Interviewer: A phenylalanine on an accessible strand marks this site on the YopX protein domain-containing protein from Gammaproteobacteria.

The target sequence is: MIEPILENEFHHDGRGPELKRVVWTYEGKILKGFEYYNPEDVYEERNIKNIILEKVEVFSMAGEEVHGSIVANGETKAAIHRIVDSKWKTQFNPRHIADCEHYQIMFYDEIYDVICKSIVASTGRIVGDKKA

The starting minibinder, 87 residues long, is: SEEEERFFALFEELKEELEALAEKYGVEIEPSIERDEDGKPALFVVVDAGNGYTMMILVGFYNLEPLYPALLEFIEDFLDRVEAKLQ

Computed backbone of the complex, before any changes:
């Protein structure tokens, strides 16, 4: 079962929002979040949207054309959604992910499947991720 | 710690299996160890199947052992789909 997180329009060709940048944690290569554009918006700085992920335990990314059945065959009603009763999630250590959910983010060229504690969508760039 | 030693042992075993898979498909598969926000090791795998087809997987410290039996099948399924697309 799929539960939408945000109302996101798909492009005319059925693909999701345009991913601008994948954001990693400052001290490591753990996934922090995404900067993206909605299909309706002009691709400029004021229209950047973001997703921030808390406590990513597992993620997988694959290209949209070759994305498999990580979550099996859910009907997709929004590009950013939660997979309820995820079979993929049940393969992991339940004690460690008891407070986590399986989120799927379907961008234009790639799809991310993420097991994490929370997902927060907002406007603007994700700050603090480029300091050395 | 014993948990970290177990993680690294699984990582070494996985490296050998990923090398075999990379040879089987003629692709590049690069496993590495990254650190999470708590400083624990995590598995990071990049699969470069060529022609712009890429897969990335991150598996947290406590999740490697439970996922291990399915991980190679998951990667191989991706590679099979790439081959089908390129025909």
């Amino acid at each position: 079962m799929i539960e939408p997180i945000l109302e996101n329009e798909f492009h005319h060709d059925g693909r999701g929002p345009e991913l601008k940048r994948v954001v990693w944690t400052y001290e490591g290569k753990i996934l922090k979040g995404f900067e993206y554009y909605n299909p309706e918006d002009v691709y400029e700085e004021r229209n950047i949207k973001n997703i921030i992920l808390e406590k990513v335990e597992v993620f997988s990314m694959a290209g949209e054309e070759v994305h498999g059945s990580i979550v099996a065959n859910g009907e997709t009603k929004a590009a950013i959604h939660r997979i309820v009763d995820s079979k993929w999630k049940t393969q992991f250590n339940p004690r460690h992910i008891a407070d986590c959910e399986h989120y799927q983010i379907m961008f234009y060229d790639e799809i991310y499947d993420v097991i994490c504690k929370s997902i927060v969508a907002s406007t603007g760039r994700i700050v603090g991720d480029k300091k050395a | 710690s014993e948990e970290e030693e177990r993680f690294f042992a699984l990582f070494e075993e996985l490296k050998e299996e990923l090398e075999a898979l990379a040879e089987k498909y003629g692709v590049e598969i690069e496993p590495s160890i990254e650190r999470d926000e708590d400083g624990k090791p995590a598995l990071f795998v990049v699969v470069d199947a060529g022609n712009g087809y890429t897969m990335m997987i991150l598996v947290g410290f406590y999740n490697l052992e439970p996922l291990y039996p399915a991980l190679l099948e998951f990667i191989e399924d991706f590679l099979d789909r790439v081959e089908a697309k390129l025909q």

How do they meet?

Designer: Every structure and outcome here is computed, and none comes from a binding measurement. The binder's third strand pairs with the backbone of that phenylalanine, Phe59, and its target neighbours Glu57 and Met61. The binder's second helix reaches from target Phe92 to the loop around Val66. Each trial alters the best design so far, the template, and is compared with it.

Interviewer: What does F44V do in the binder's second strand?

Designer: Phe44 only grazes target Phe59, yet the substitution ranks lower. Valine makes no lasting target contact, and binder Met56 shifts its packing from target Met61 to Phe59. Binder Glu34 gains a salt bridge to target Lys29. The lost ring may help position its neighbours.

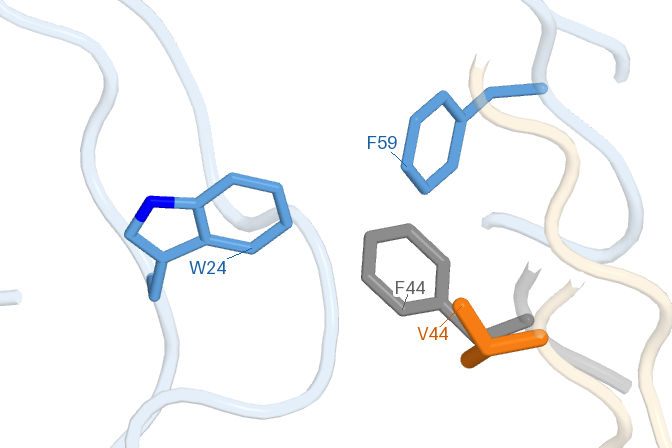
F44V beside target Trp24 and Phe59, with the old side chain gray, the new one orange and target residues blue. Here and below, any dashes link polar atoms that lie close in one sampled model; the text follows the consensus of the predictions, so the two can differ.

Interviewer: And R81E, in the second helix?

Designer: Arg81 lies against target Val66 and Gly68 and hydrogen-bonds to the Val66 backbone. Computed binding goes down. Glutamate keeps only the Val66 packing, probably because it is shorter and cannot donate that bond.

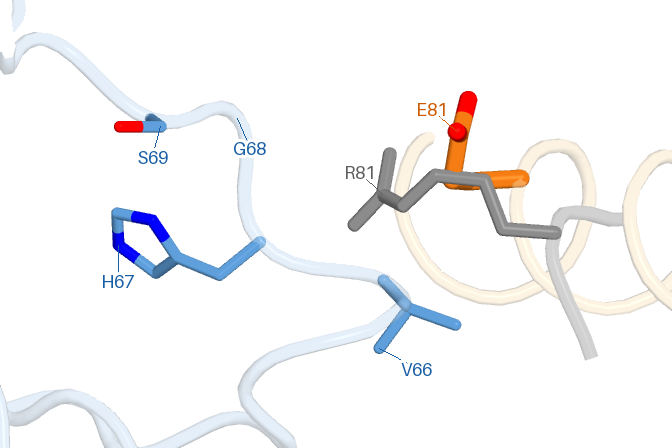
R81E with target Val66, His67, Gly68 and Ser69.

Interviewer: What about V82M, next door?

Designer: Val82 also rests on target Val66. The modelled interface deteriorates. Methionine hardly meets that residue, although binder Lys85 now does, and binder Pro66 loses target Phe92. A compact side chain seems to fit better here.

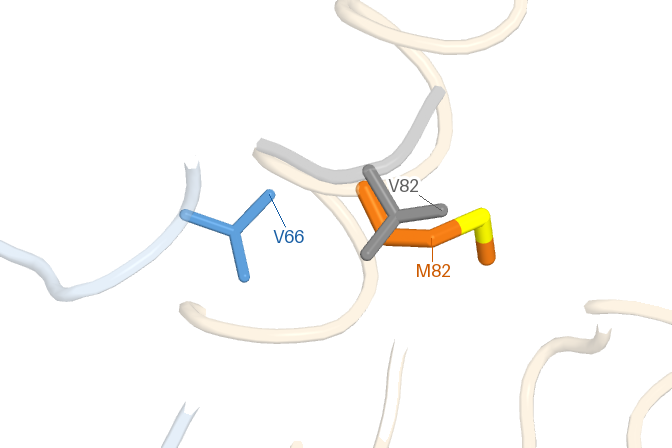
V82M beside target Val66.

Interviewer: How does F74H fare?

Designer: Phe74, midway along that helix, contacts target Ile70. The variant ranks higher and becomes the template. Histidine keeps Ile70 while adding packing and a hydrogen bond with target Ser60. A ring with polar nitrogens plausibly suits a spot where a hydroxyl adjoins a hydrophobic side chain.

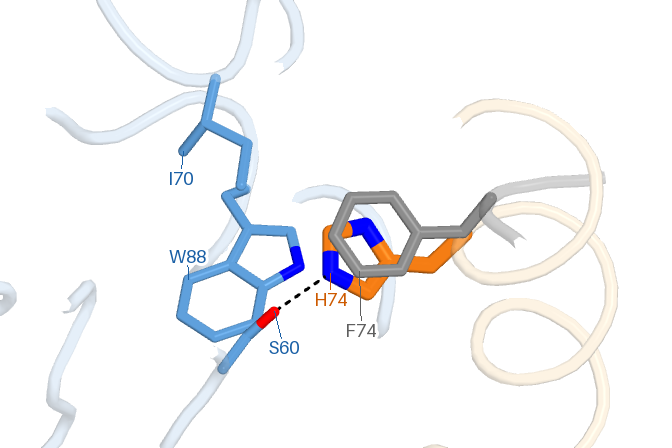
F74H with target Ser60, Ile70 and Trp88.

Interviewer: What happens with L58Y in the third strand?

Designer: Leu58 touches target Ile30 and Phe59 and pairs with the Phe59 backbone. Computed binding goes up, so the substitution is carried forward. Tyrosine retains those contacts and reaches target Val56 and Glu57, though binder Asp36 loses Ile30. The broad ring probably helps by covering more of the target strand.

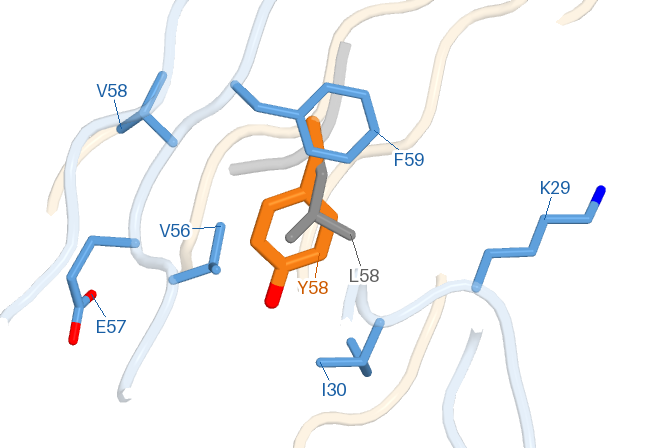
L58Y with target Ile30, Val56, Glu57 and Phe59.

Interviewer: And its neighbour, I57T?

Designer: Ile57 just brushes target Phe59 and Ser60. Threonine is expected to reduce affinity. It brushes the same residues, so the contacts leave the loss unexplained.

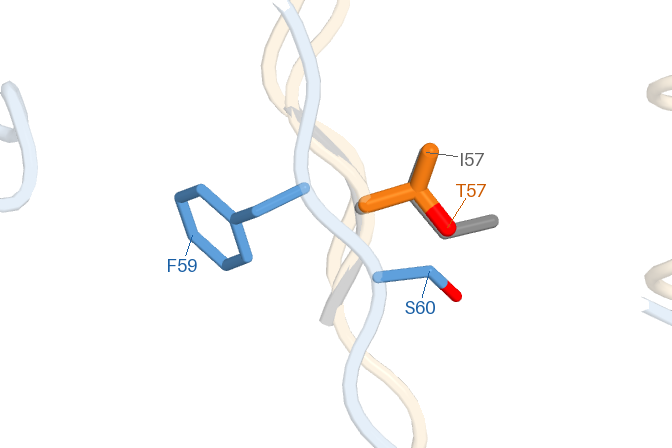
I57T beside target Phe59 and Ser60.

Interviewer: What does Y58I do?

Designer: Tyr58 spans target Ile30, Val56, Glu57 and Phe59. This variant ranks far lower. Isoleucine keeps only the packing and backbone bond with Phe59. Binder Asn63 also loses its bond to the target Asn93 backbone, while binder Ala70 picks up target Gln91. A short side chain that branches near the backbone apparently cannot cover this surface.

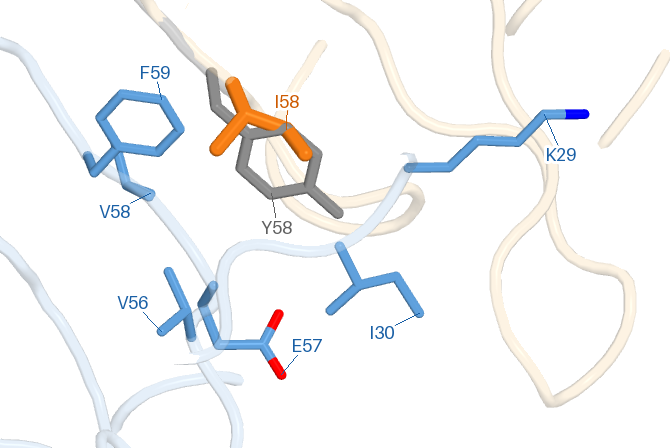
Y58I with target Ile30, Val56, Glu57 and Phe59.

Interviewer: And Y58F?

Designer: It replaces the same tyrosine, with the same contacts, and computed binding stays about level. Phenylalanine holds everything except target Val56, suggesting that the ring matters more than the hydroxyl. The template keeps tyrosine.

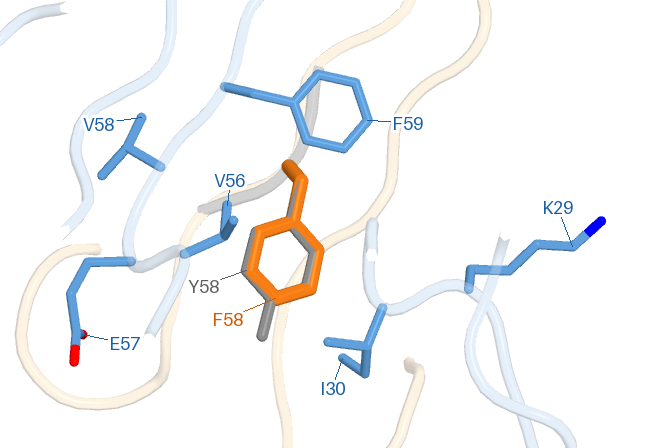
Y58F with target Ile30, Val56, Glu57 and Phe59.

Interviewer: How about I57H?

Designer: Ile57 has only its faint contacts with target Phe59 and Ser60. The ranking hardly moves, and isoleucine stays. The new histidine settles against Ser60, but binder His74 loses its hydrogen bond to that serine, so gain and loss may cancel.

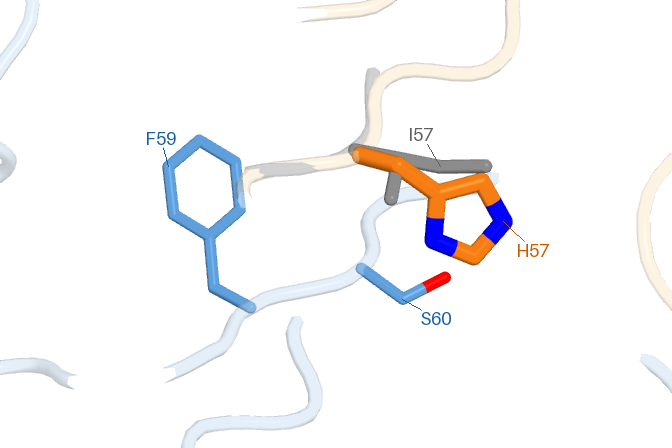
I57H beside target Phe59 and Ser60.

Interviewer: In the first strand, what comes of R35M?

Designer: Arg35 scarcely reaches target Ile30. Predicted affinity is essentially unchanged. Methionine is just as peripheral, so its hydrophobic chain probably finds little to cover.

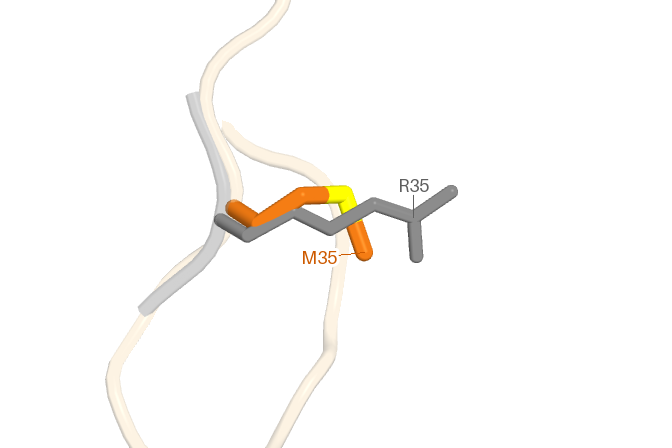
R35M, with no target residue near enough to draw.

Interviewer: And R35L?

Designer: Against the same arginine, at the fringe of target Ile30, leucine ranks about equally. It makes no firmer contact, and the positive charge appears dispensable.

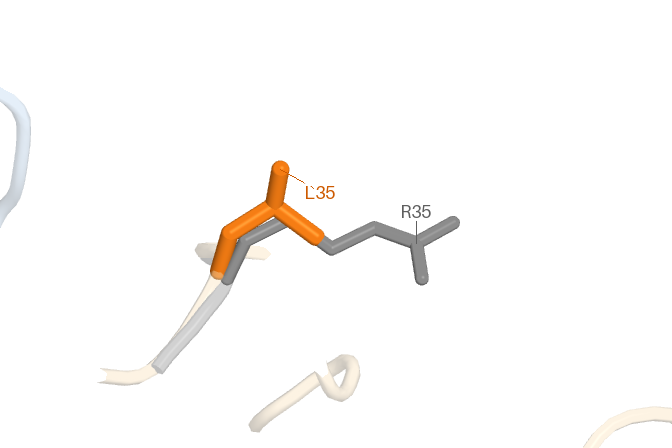
R35L, with no target residue close enough to show.

Interviewer: What about M55R, in the third strand?

Designer: Met55 lightly touches target Ser60, Met61 and Ala62. With arginine, the modelled interface deteriorates. It hydrogen-bonds to Ser60, while binder His74 switches from that serine to target Gln91. Binder Phe44 and Met56 lose target Lys29 and Trp24, respectively. The new bond seems to come at the cost of an existing arrangement.

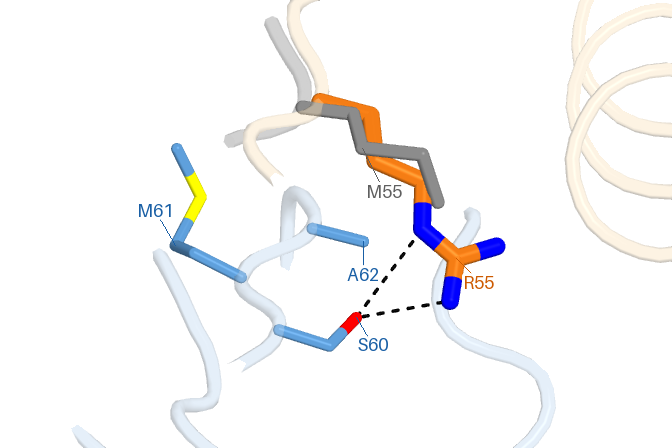
M55R with target Ser60, Met61 and Ala62.

Interviewer: How does E34Y compare?

Designer: Glu34, in the first strand, leans on target Lys29. Computed binding holds steady, and glutamate stays. Tyrosine meets the same lysine and finds no additional partner for its ring.

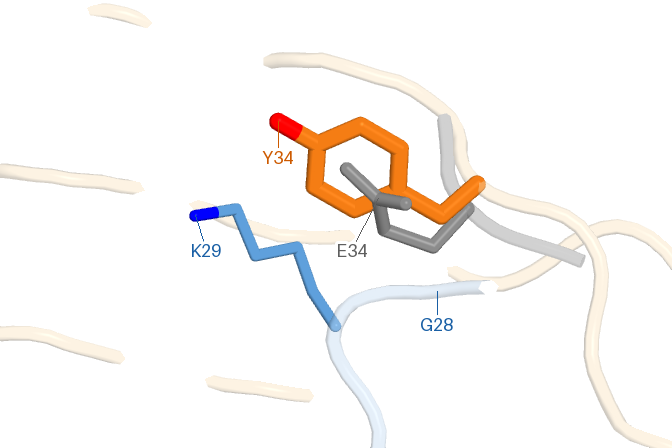
E34Y beside target Gly28 and Lys29.

Interviewer: And Y62N, near the start of the second helix?

Designer: Tyr62 sits against target His96. The variant ranks alongside the template and is not adopted. Asparagine keeps that contact and adds a hydrogen bond to His96, perhaps making up for the lost ring.

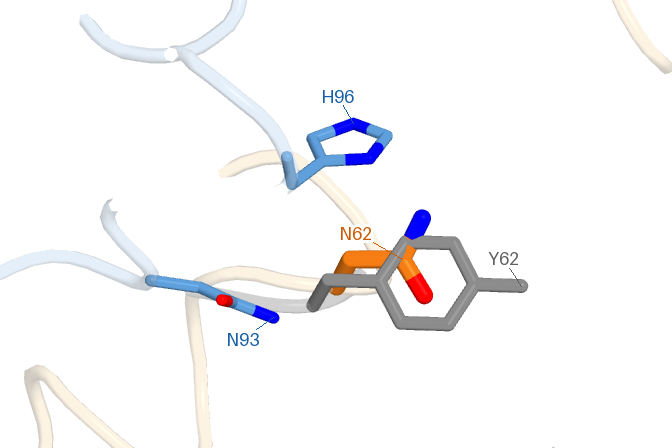
Y62N with target Asn93 and His96.

Interviewer: What does R81Y do?

Designer: In this template, Arg81 lies against target Val66 and Gly68. The substitution is expected to reduce affinity. Tyrosine touches both, so the contacts give no clear cause. Taken with R81E, it hints that this loop prefers arginine's flexible reach or positive charge.

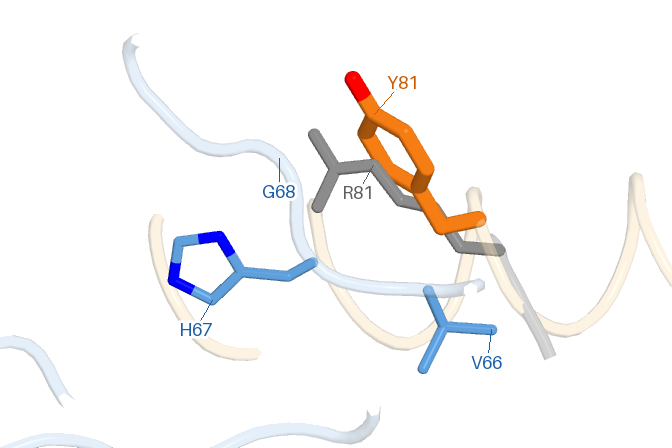
R81Y with target Val66, His67 and Gly68.

Interviewer: What about M56Q?

Designer: Met56, in the third strand, nestles among target Trp24, Met61 and Tyr112 and pairs with the Met61 backbone. Computed binding is much the same. Glutamine retains only the Met61 packing and backbone bond, which may be what counts here.

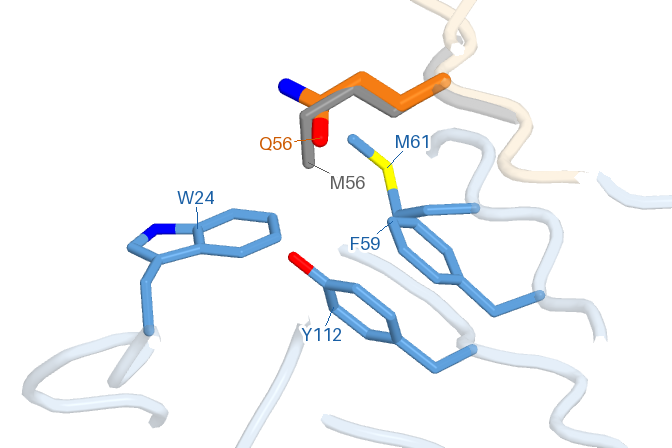
M56Q with target Trp24, Phe59, Met61 and Tyr112.

Interviewer: And R35E?

Designer: Arg35 still only skims target Ile30. Reversing its charge leaves the ranking about where it is. Glutamate grazes target Glu27 and Ile30, consistent with a position outside the working interface.

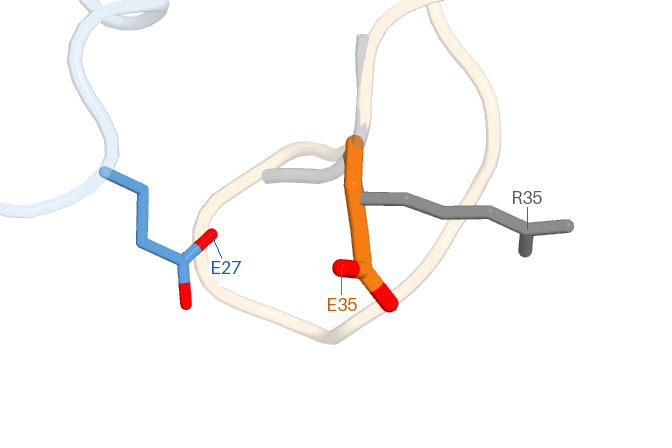
R35E near target Glu27.

Interviewer: How does M56I fare?

Designer: The template still has Met56 against target Trp24, Met61 and Tyr112. Predicted affinity shows no real change, so methionine remains. Isoleucine contacts target Phe59 and Met61 and keeps the backbone bond, while binder Phe44 loses Phe59. Again, strand pairing seems to matter more than the exact side chain.

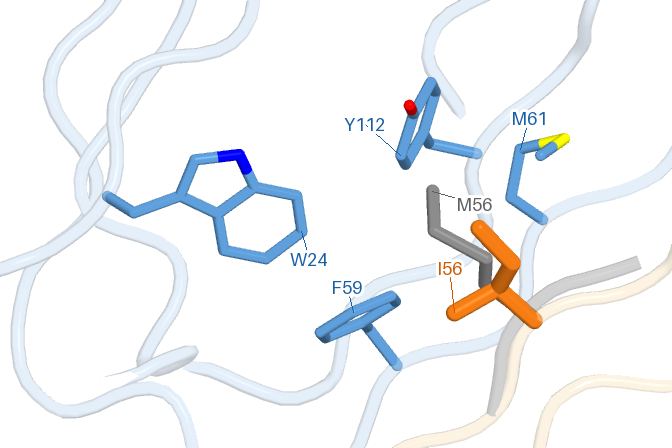
M56I with target Trp24, Phe59, Met61 and Tyr112.

Interviewer: What happens with L67Y?

Designer: Leu67, in the second helix, rests on target Phe92. The modelled interface improves, making this the template. Tyrosine keeps Phe92, extends to target Trp88 and Gln91, and hydrogen-bonds to Trp88, although binder Tyr58 loses target Ile30. Its ring probably suits this aromatic patch, with the hydroxyl offering a partner for the tryptophan.

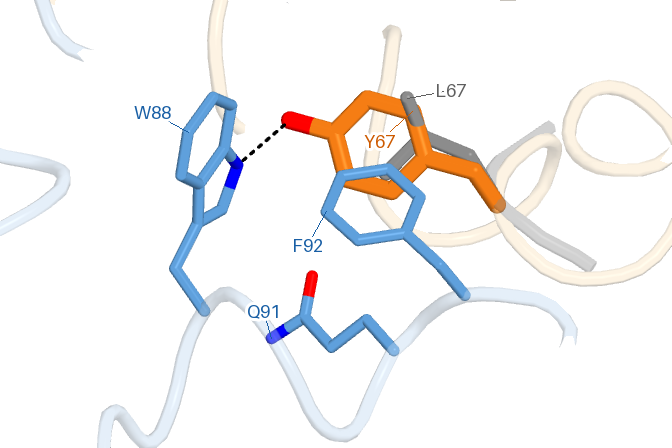
L67Y with target Trp88, Gln91 and Phe92.

Interviewer: Which design is best overall?

Designer: F74H+L58Y+L67Y, which ranks far higher than the start.

Its sequence is: SEEEERFFALFEELKEELEALAEKYGVEIEPSIERDEDGKPALFVVVDAGNGYTMMIYVGFYNLEPYYPALLEHIEDFLDRVEAKLQ

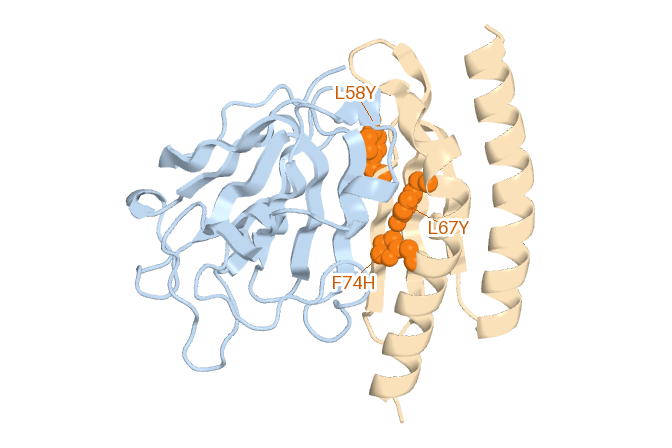
The final complex, with the target pale blue, the binder pale orange and the side chains changed by F74H+L58Y+L67Y as orange spheres.

Interviewer: What does this target want from a binder?

Designer: The predictions favor a paired strand with a helix packed alongside. Binder positions 56, 58 and 60 bond through their backbones to target Met61, Phe59 and Glu57, and position 58 does best with an aromatic ring. In the helix, they favor rings that can also hydrogen-bond: tyrosine at 67 for target Trp88, and histidine at 74 for target Ser60. Binder Asn63 and Phe78 also make contacts, but no trial varies them.

They also favor keeping binder Arg81 and a compact Val82 against the target's Val66 loop, and retaining Phe44. The substitutions to avoid include arginine at binder position 55, threonine at 57 and, above all, isoleucine at 58. Binder positions 34, 35, 56 and 62 tolerate the side chains tried, with little change in predicted affinity.